User: The target is thioredoxin-dependent peroxiredoxin.

Target sequence: MTLTIEKPAPAFSKTAVVNGEFKTVSLSDYKGQWVLLGFFPMAFTFVCPTEIIAYSQAAKKFAEKNCKILFASTDSEYDLLAWTNVSRADGGLGSLDIPLIADRNHSLSKDYGVLIPEEGIDFRGIFLIDPKGNLRQITINDLPVGRSVDESLRLLEAFQFTDKYGEVCPANWHPGADTIVPEVDGSKKYFSKHP

Starting minibinder sequence: MSRRERLAAYVRAAEEAETGAKVVMYIFKMAKYMRIKDSRDRYKEVHERRNDRAYLLRTIRQIARENQ

Computed backbone of the complex, before any changes:
């Protein structure tokens, strides 16, 4: 199935590492919540798990906005568990506040279009999925460039604002900034203030 | 550095590791970076016996020998 913004995100049910245990995690578990689904290349890399740690540290901020963060790779659940059992000082992840999904058979990575088939690893993808299960935003970075937690949070808040109020978020919008009423007369209020 | 030398470097790192968790780490890192095909059954046994240092060291040495 082709990924389409505003259409249902591909469903999944996978083993994940959650607080040092193996649990089944399914997209349907999160109906009524936003989901930020991230992908990373593989466990135990030299590049350092800076992104996963940063998203884990932000998990409470996302939870306050009714958003669950999940990360996935093509590693087995045993690889991912072992990675959380090694301290950050020793090249591991240490404990995390987010689930790590094991996509060993590659079906999740294929469905989300991030699998590099020749390598058997994932590009750095992030998929924002709304409470109805519809795909709202996609970022995919090539391997050498990590993603921004702040930008993920900004996008979440912008979509939540527009869903609630029906106004649109202009360029470089952040929470608290002006928005545009999407009508000819209503929009003039914004553009007269922002020439 | 040759494949044999790279495999030996992982084995040496595991032999110097102070915890079972780090020995397990080197087993998985060696398998990934040396493109060693492994099975879920082996990974499960490594996890189940993660507190058995002698087993873990025998295991990384055996995998390295098999894949020179």
């Amino acid at each position: 199935m082709t990924l389409t913004i505003e259409k249902p995100a591909p469903a999944f049910s996978k083993t994940a590492v959650v607080n040092g245990e193996f649990k089944t995690v399914s997209l349907s578990d999160y109906k009524g919540q936003w989901v930020l689904l991230g992908f990373f290349p593989m466990a135990f890399t030299f590049v350092c798990p800076t992104e996963i740690i940063a998203y884990s540290q932000a998990a409470k901020k996302f939870a306050e906005k009714n958003c669950k963060i999940l990360f996935a790779s093509t590693d087995s659940e045993y690889d991912l568990l072992a990675w959380t059992n090694v301290s950050r000082a020793d090249g591991g992840l240490g404990s995390l506040d987010i689930p790590l999904i094991a996509d060993r058979n590659h079906s999740l990575s294929k469905d989300y279009g991030v699998l590099i088939p020749e390598e058997g690893i994932d590009f750095r993808g992030i998929f924002l999925i709304d409470p109805k299960g519809n795909l709202r935003q996609i970022t995919i970075n090539d391997l050498p460039v990590g993603r921004s937690v702040d930008e993920s949070l900004r996008l979440l808040e912008a979509f939540q604002f527009t869903d609630k109020y029906g106004e649109v978020c202009p360029a470089n919008w952040h929470p608290g900034a002006d928005t545009i009423v999407p009508e000819v007369d209503g929009s003039k209020k914004y553009f007269s203030k922002h020439p | 550095m040759s494949r044999r030398e790279r495999l030996a470097a992982y084995v040496r790192a595991a032999e110097e590791a102070e915890t079972g968790a780090k020995v397990v780490m080197y087993i998985f890192k060696m398998a990934k970076y040396m493109r060693i095909k492994d099975s879920r059954d082996r990974y499960k046994e490594v996890h189940e016996r993660r507190n058995d240092r002698a087993y873990l060291l025998r295991t990384i040495r055996q995998i390295a020998r098999e894949n020179q």

All structures and effects on binding here are computed predictions, not measurements. What does the binder replacement Asp38→Glu do?

Model: Predicted binding is essentially unchanged. This loop residue only grazes the target's Arg104, and the longer acidic side chain does the same. The starting design remains the parent sequence, meaning the best so far, on which each new mutant is built.

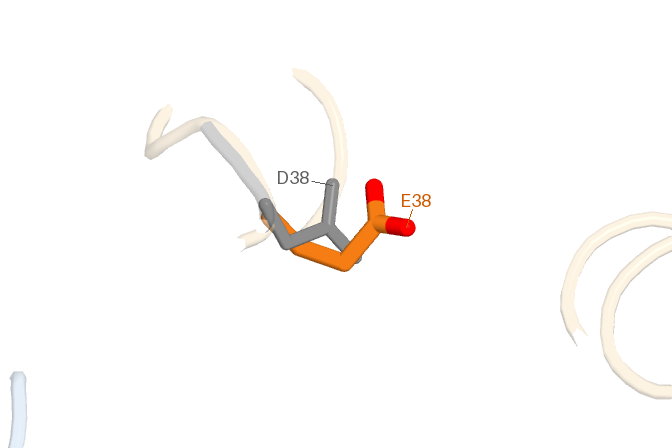
Asp38→Glu, with the old side chain gray and the new one orange; target residues, blue in close-ups, are too distant to appear here. Here and below, any dashes link polar atoms that lie close in one sampled model; only those that persist from model to model count as bonds in the text.

User: What about His47→Gly?

Model: The modelled interaction gets much weaker. His47, in the binder's third helix, rests against the target's Tyr78. Glycine removes that side chain and tends to destabilize helices. Either could explain the drop, though the mutant cannot be placed reliably on the target. His47 stays.

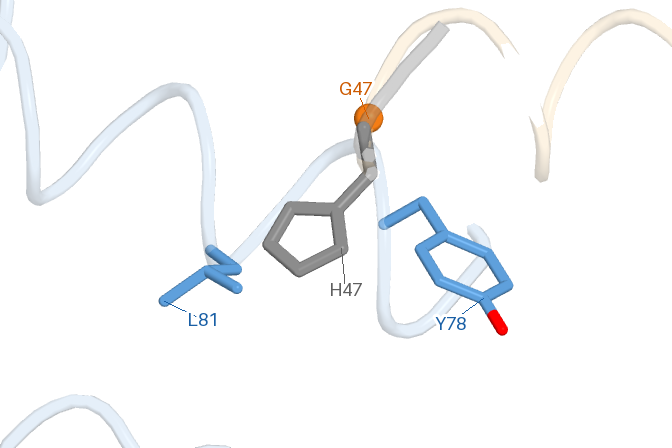
His47→Gly laid onto the parent's pose, with target Tyr78 and Leu81.

User: How does Val24→Phe fare?

Model: It scores far below the parent sequence. Val24, in the binder's second helix, only just reaches the target's Ala82. There may be too little room for an aromatic ring here, but the mutant has no dependable bound structure in which to check that.

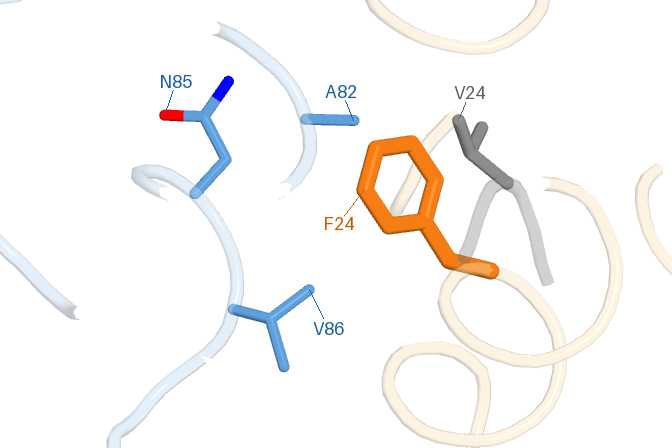
Val24→Phe beside target Ala82, Asn85 and Val86.

User: And Lys44→Arg?

Model: The predicted effect is neutral. From the binder's third helix, either side chain lies against the target's Tyr78. Both are long and positively charged, and they appear to cover the ring similarly, so the parent sequence keeps lysine.

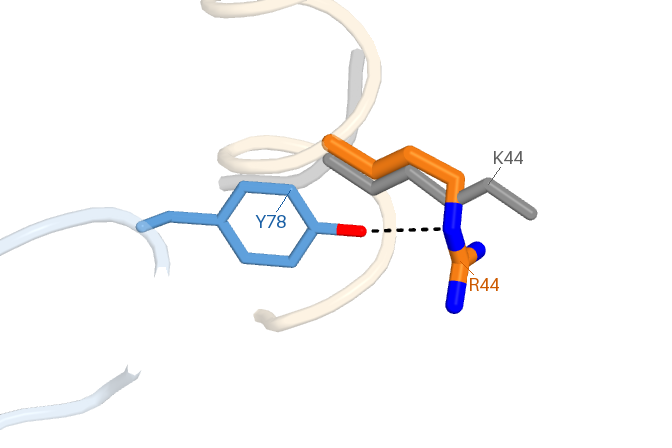
Lys44→Arg next to target Tyr78.

User: What happens with Glu18→Leu?

Model: Predicted binding is sharply reduced. Glu18 sits in a binder loop near the target's Asp90, so removing its negative charge might be expected to relieve repulsion. Instead, the mutant's position on the target becomes uncertain. The contacts do not explain this loss, and glutamate is retained.

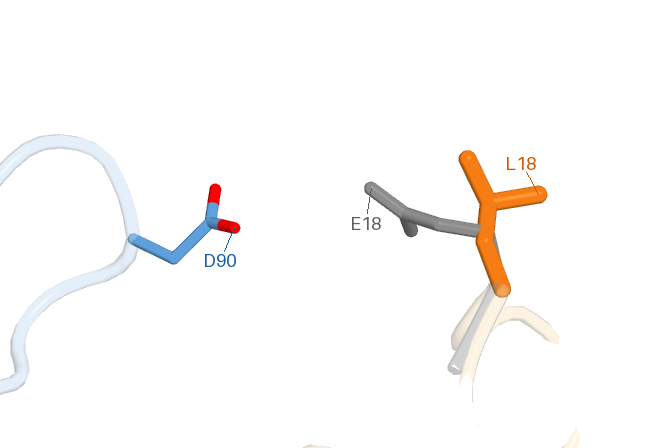
Leu in place of Glu18, overlaid on the parent's pose near target Asp90.

User: What does Lys29→Val do?

Model: The modelled interaction gets weaker. Lys29, in the binder's second helix, leans on the target's Phe44. Valine is hydrophobic, but it is shorter and less suited to a helix, so it may fail to replace lysine's long hydrocarbon stem. That is tentative, as no clear binding arrangement emerges for the mutant.

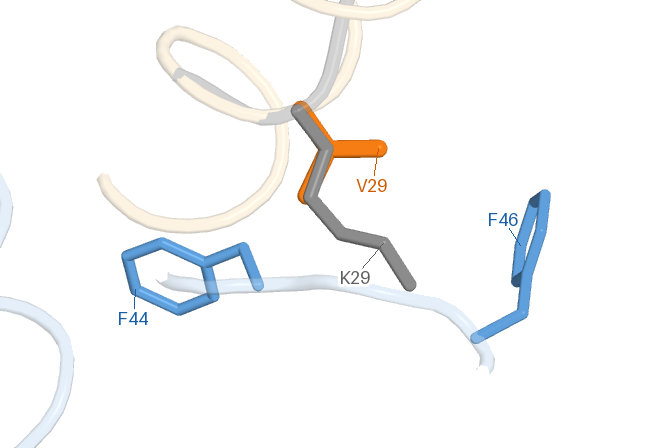
Lys29→Val with target Phe44 and Phe46.

User: How about Met25→Phe?

Model: Predicted binding is greatly improved. Methionine at this second-helix position touches the target's Phe44 and Val86. Phenylalanine keeps both and also reaches Trp83, Gly91 and Gly92, suggesting that its broad ring fills this largely nonpolar patch more completely.

Elsewhere, binder Tyr33 gains packing against target Phe44, while binder Phe28 and Tyr43 ease away from target Asp79 and Tyr78, respectively. This mutant becomes the parent sequence.

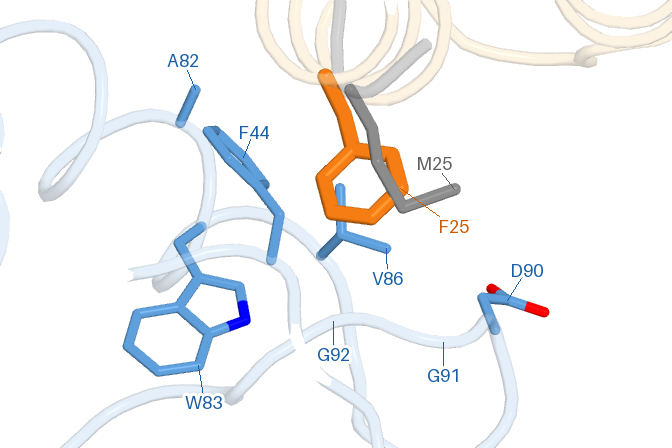
Met25→Phe among target Phe44, Trp83, Val86, Gly91 and Gly92.

User: What is the effect of Lys32→Glu?

Model: The predicted effect is strongly negative. Lys32, in the binder's second helix, touches the target's Met42 and forms salt bridges with its Asp75 and Asp79. Glutamate would face those acids with a negative charge of its own, probably turning attraction into repulsion, although the mutant's bound geometry is unresolved. Lys32 stays.

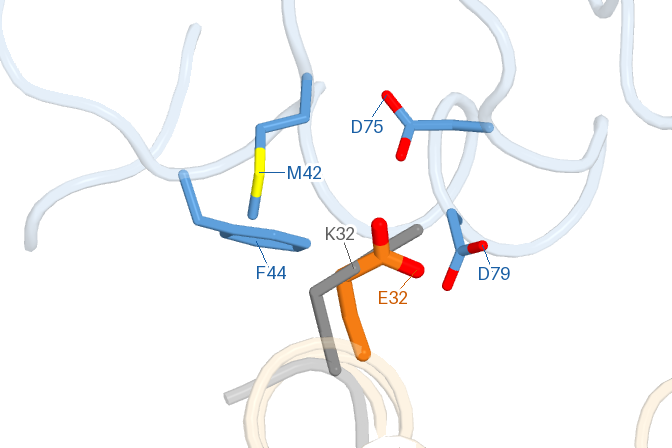
Lys32→Glu with target Met42, Phe44, Asp75 and Asp79.

User: And Tyr43→Glu?

Model: This mutant scores above the parent sequence. The tyrosine, in the binder's third helix, makes only glancing contact with the target's Tyr78 in the parent. Glutamate settles against that ring, hydrogen-bonds to target Ser76 and forms a salt bridge with target Arg104. Binder Asp38 meanwhile trades its salt bridge to Arg104 for a backbone hydrogen bond.

The new contacts seem to outweigh the cost of bringing a negative charge near the target's Asp79. Glu43 is carried forward.

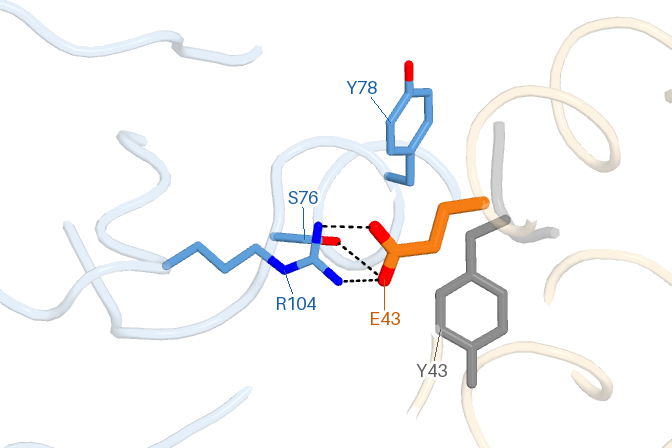
Tyr43→Glu with target Ser76, Tyr78 and Arg104.

User: What comes of Ser39→Gly?

Model: It scores about level with the parent sequence. This binder loop position merely brushes the target's Arg104 with either residue, so the serine hydroxyl appears to add little. The replacement is not kept.

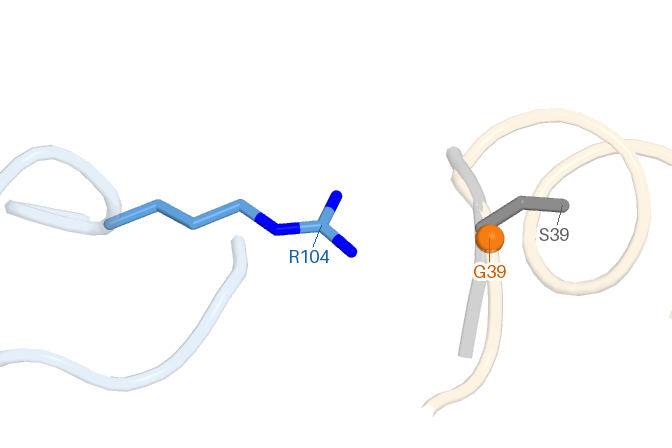
Ser39→Gly near target Arg104.

User: How does Arg6→Glu compare?

Model: The modelled interaction becomes far weaker. Neither residue makes a lasting contact with the target from this site in the binder's first helix, so direct contacts offer no explanation.

Other contacts do shift. Binder Phe25 loses target Trp83, binder Tyr33 loses target Met42, and binder Asp38 loses its backbone hydrogen bond to target Arg104, while binder Phe28 and Lys32 gain packing against target Asp79. The charge reversal may disturb how the binder's helices sit together. Arg6 is retained.

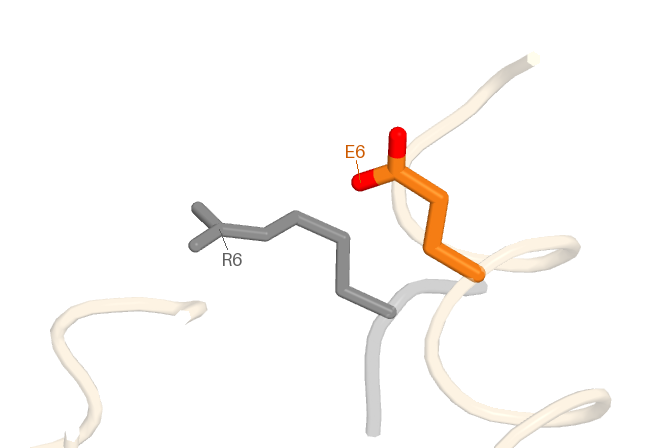
Arg6→Glu, with no target residue near enough to be drawn.

User: What about Phe28→Lys?

Model: Predicted binding is greatly reduced. From the binder's second helix, Phe28 nestles against the target's Phe44, Tyr78 and Ala82. Lysine keeps only Phe44 of these and adds a salt bridge with target Asp79. Binder Phe25 and Tyr33 also lose packing against target Gly92 and Phe44, respectively. The new charge pair apparently cannot make up for the lost nonpolar contact, and Phe28 stays.

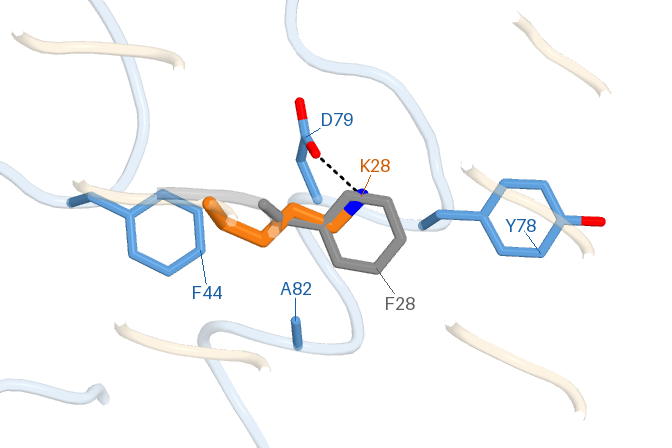
Phe28→Lys amid target Phe44, Tyr78, Asp79 and Ala82.

User: What does Phe25→Leu do?

Model: The mutant scores far below the parent sequence. Leucine touches the target's Phe44 and Val86 but misses Trp83, Gly91 and Gly92, just as methionine does. A salt bridge appears between binder Arg35 and target Glu119 without rescuing the result. Comparing the three side chains suggests that hydrophobicity alone is insufficient here and that the ring's size and flat shape matter. Phe25 is kept.

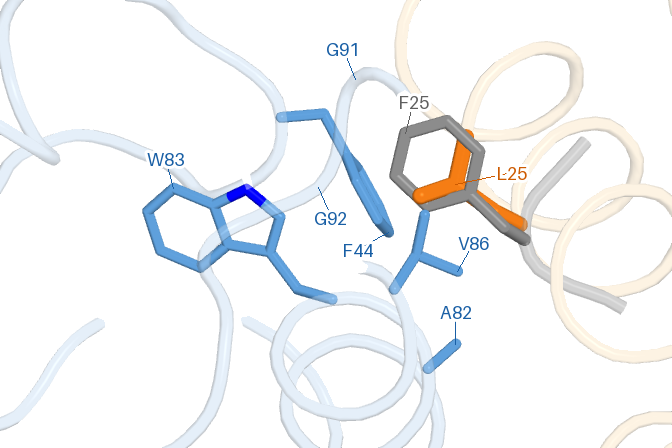
Phe25→Leu with target Phe44, Trp83, Val86, Gly91 and Gly92.

User: And Tyr33→Met?

Model: The modelled interaction gets stronger. Tyr33, in the binder's second helix, lies against the target's Met42 and Phe44 and hydrogen-bonds to the Phe44 backbone. Methionine only skims Met42, Ala43 and Phe44, so the contacts do not account for the gain. A slimmer, more flexible side chain may simply be easier to accommodate beside this target loop. Met33 joins the parent sequence.

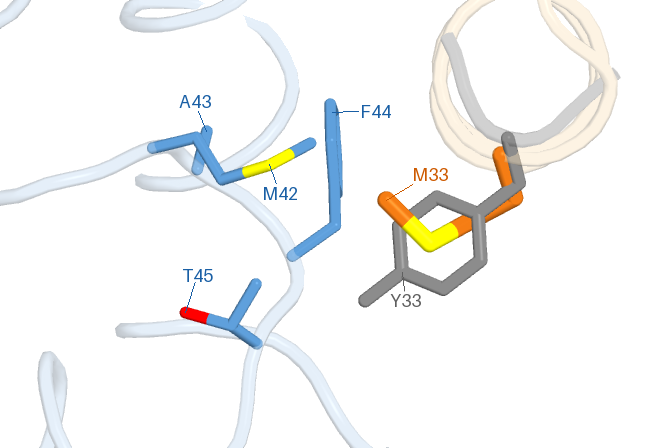
Tyr33→Met beside target Met42, Ala43, Phe44 and Thr45.

User: How does Arg40→Tyr fare?

Model: The predicted effect is positive. Arg40, in the binder's third helix, pairs with target Glu77 in the starting design, but in the current parent it lies against the similarly charged target Arg104. Tyrosine keeps contact with Arg104, adds packing against the target's Glu77 and Tyr78, and hydrogen-bonds to Glu77. Relief of repulsion and the added contacts may both contribute. Tyr40 is carried forward.

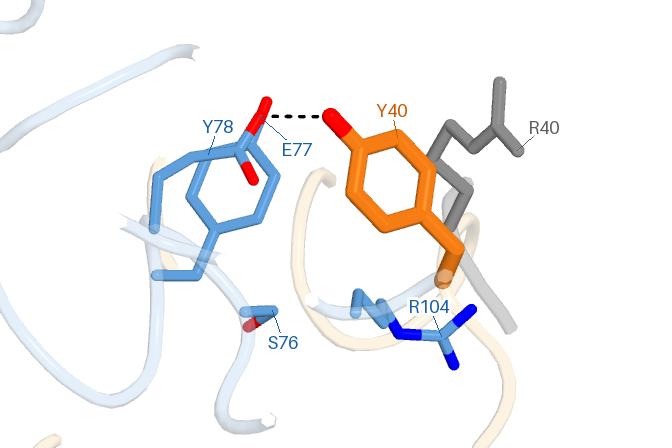
Arg40→Tyr with target Ser76, Glu77, Tyr78 and Arg104.

User: What happens with Gly20→Asn?

Model: Predicted binding stays about the same. Neither residue consistently reaches the target from this position in the binder's second helix. Binder Phe28 picks up contact with target Asp79 to no evident benefit, and the parent sequence keeps glycine.

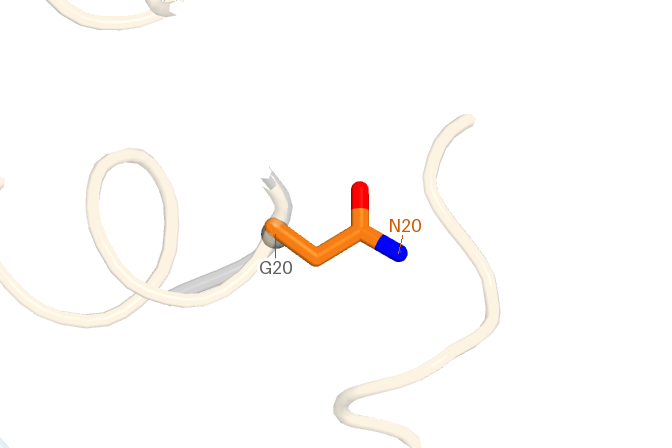
Gly20→Asn, with no target residue within drawing range.

User: What about Lys37→Pro?

Model: The mutant scores on a par with the parent sequence. This binder loop position has no persistent contact with the target before or after, and it seems to tolerate proline's more restricted backbone. The replacement is not adopted.

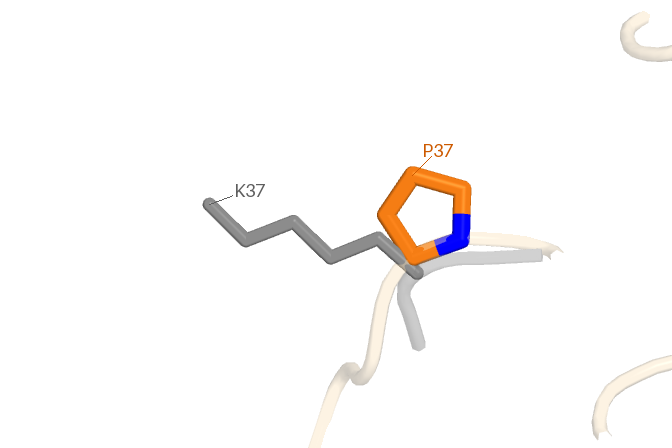
Lys37→Pro, with no target residue close enough to show.

User: Which sequence ranks highest overall?

Model: The one carrying Met25→Phe + Tyr33→Met + Arg40→Tyr + Tyr43→Glu. It scores far above the starting design, and its interface is predicted with confidence.

Final sequence: MSRRERLAAYVRAAEEAETGAKVVFYIFKMAKMMRIKDSYDREKEVHERRNDRAYLLRTIRQIARENQ

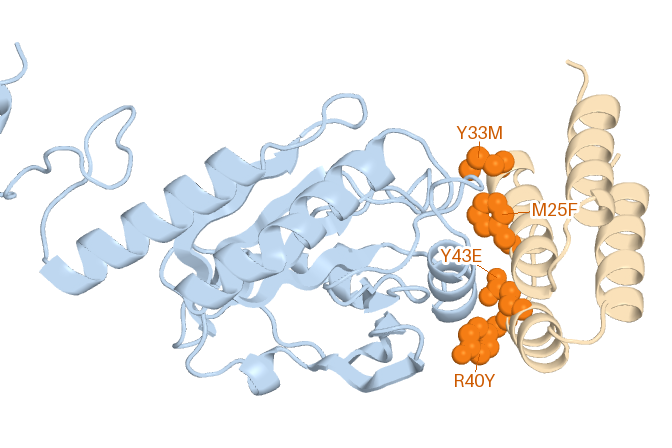
The whole final complex, with the target pale blue, the binder pale orange and the side chains that differ from the start as orange spheres.

User: What does this target want from a binder?

Model: The predictions favor an aromatic core on the binder's second helix. Phe25 spans the target's Phe44, Trp83, Val86, Gly91 and Gly92, while binder Phe28 covers target Phe44, Tyr78 and Ala82. Long, positive side chains border this core: binder Lys32 pairs with target Asp75 and Asp79, binder Lys22 pairs with target Asp90, and binder Lys29 lies along target Phe44. At binder position 33, methionine is preferred to tyrosine and also rests on Phe44 in the final model.

On the third helix, they favor side chains that surround the target's Tyr78, namely Tyr40, Glu43, lysine or arginine at 44, and His47. Tyr40 adds a hydrogen bond to target Glu77, and Glu43 complements target Ser76 and Arg104. In the connecting binder loop, Arg35 pairs with target Glu119, while the replacements at 37 to 39 make little difference.

The predictions argue against aliphatic residues in place of Phe25, lysine at 28, valine at 29, a negative charge at 32, a bulky ring at 24 and glycine at 47. They also favor keeping the binder's Arg6 and Glu18, although neither shows a favorable direct contact with the target.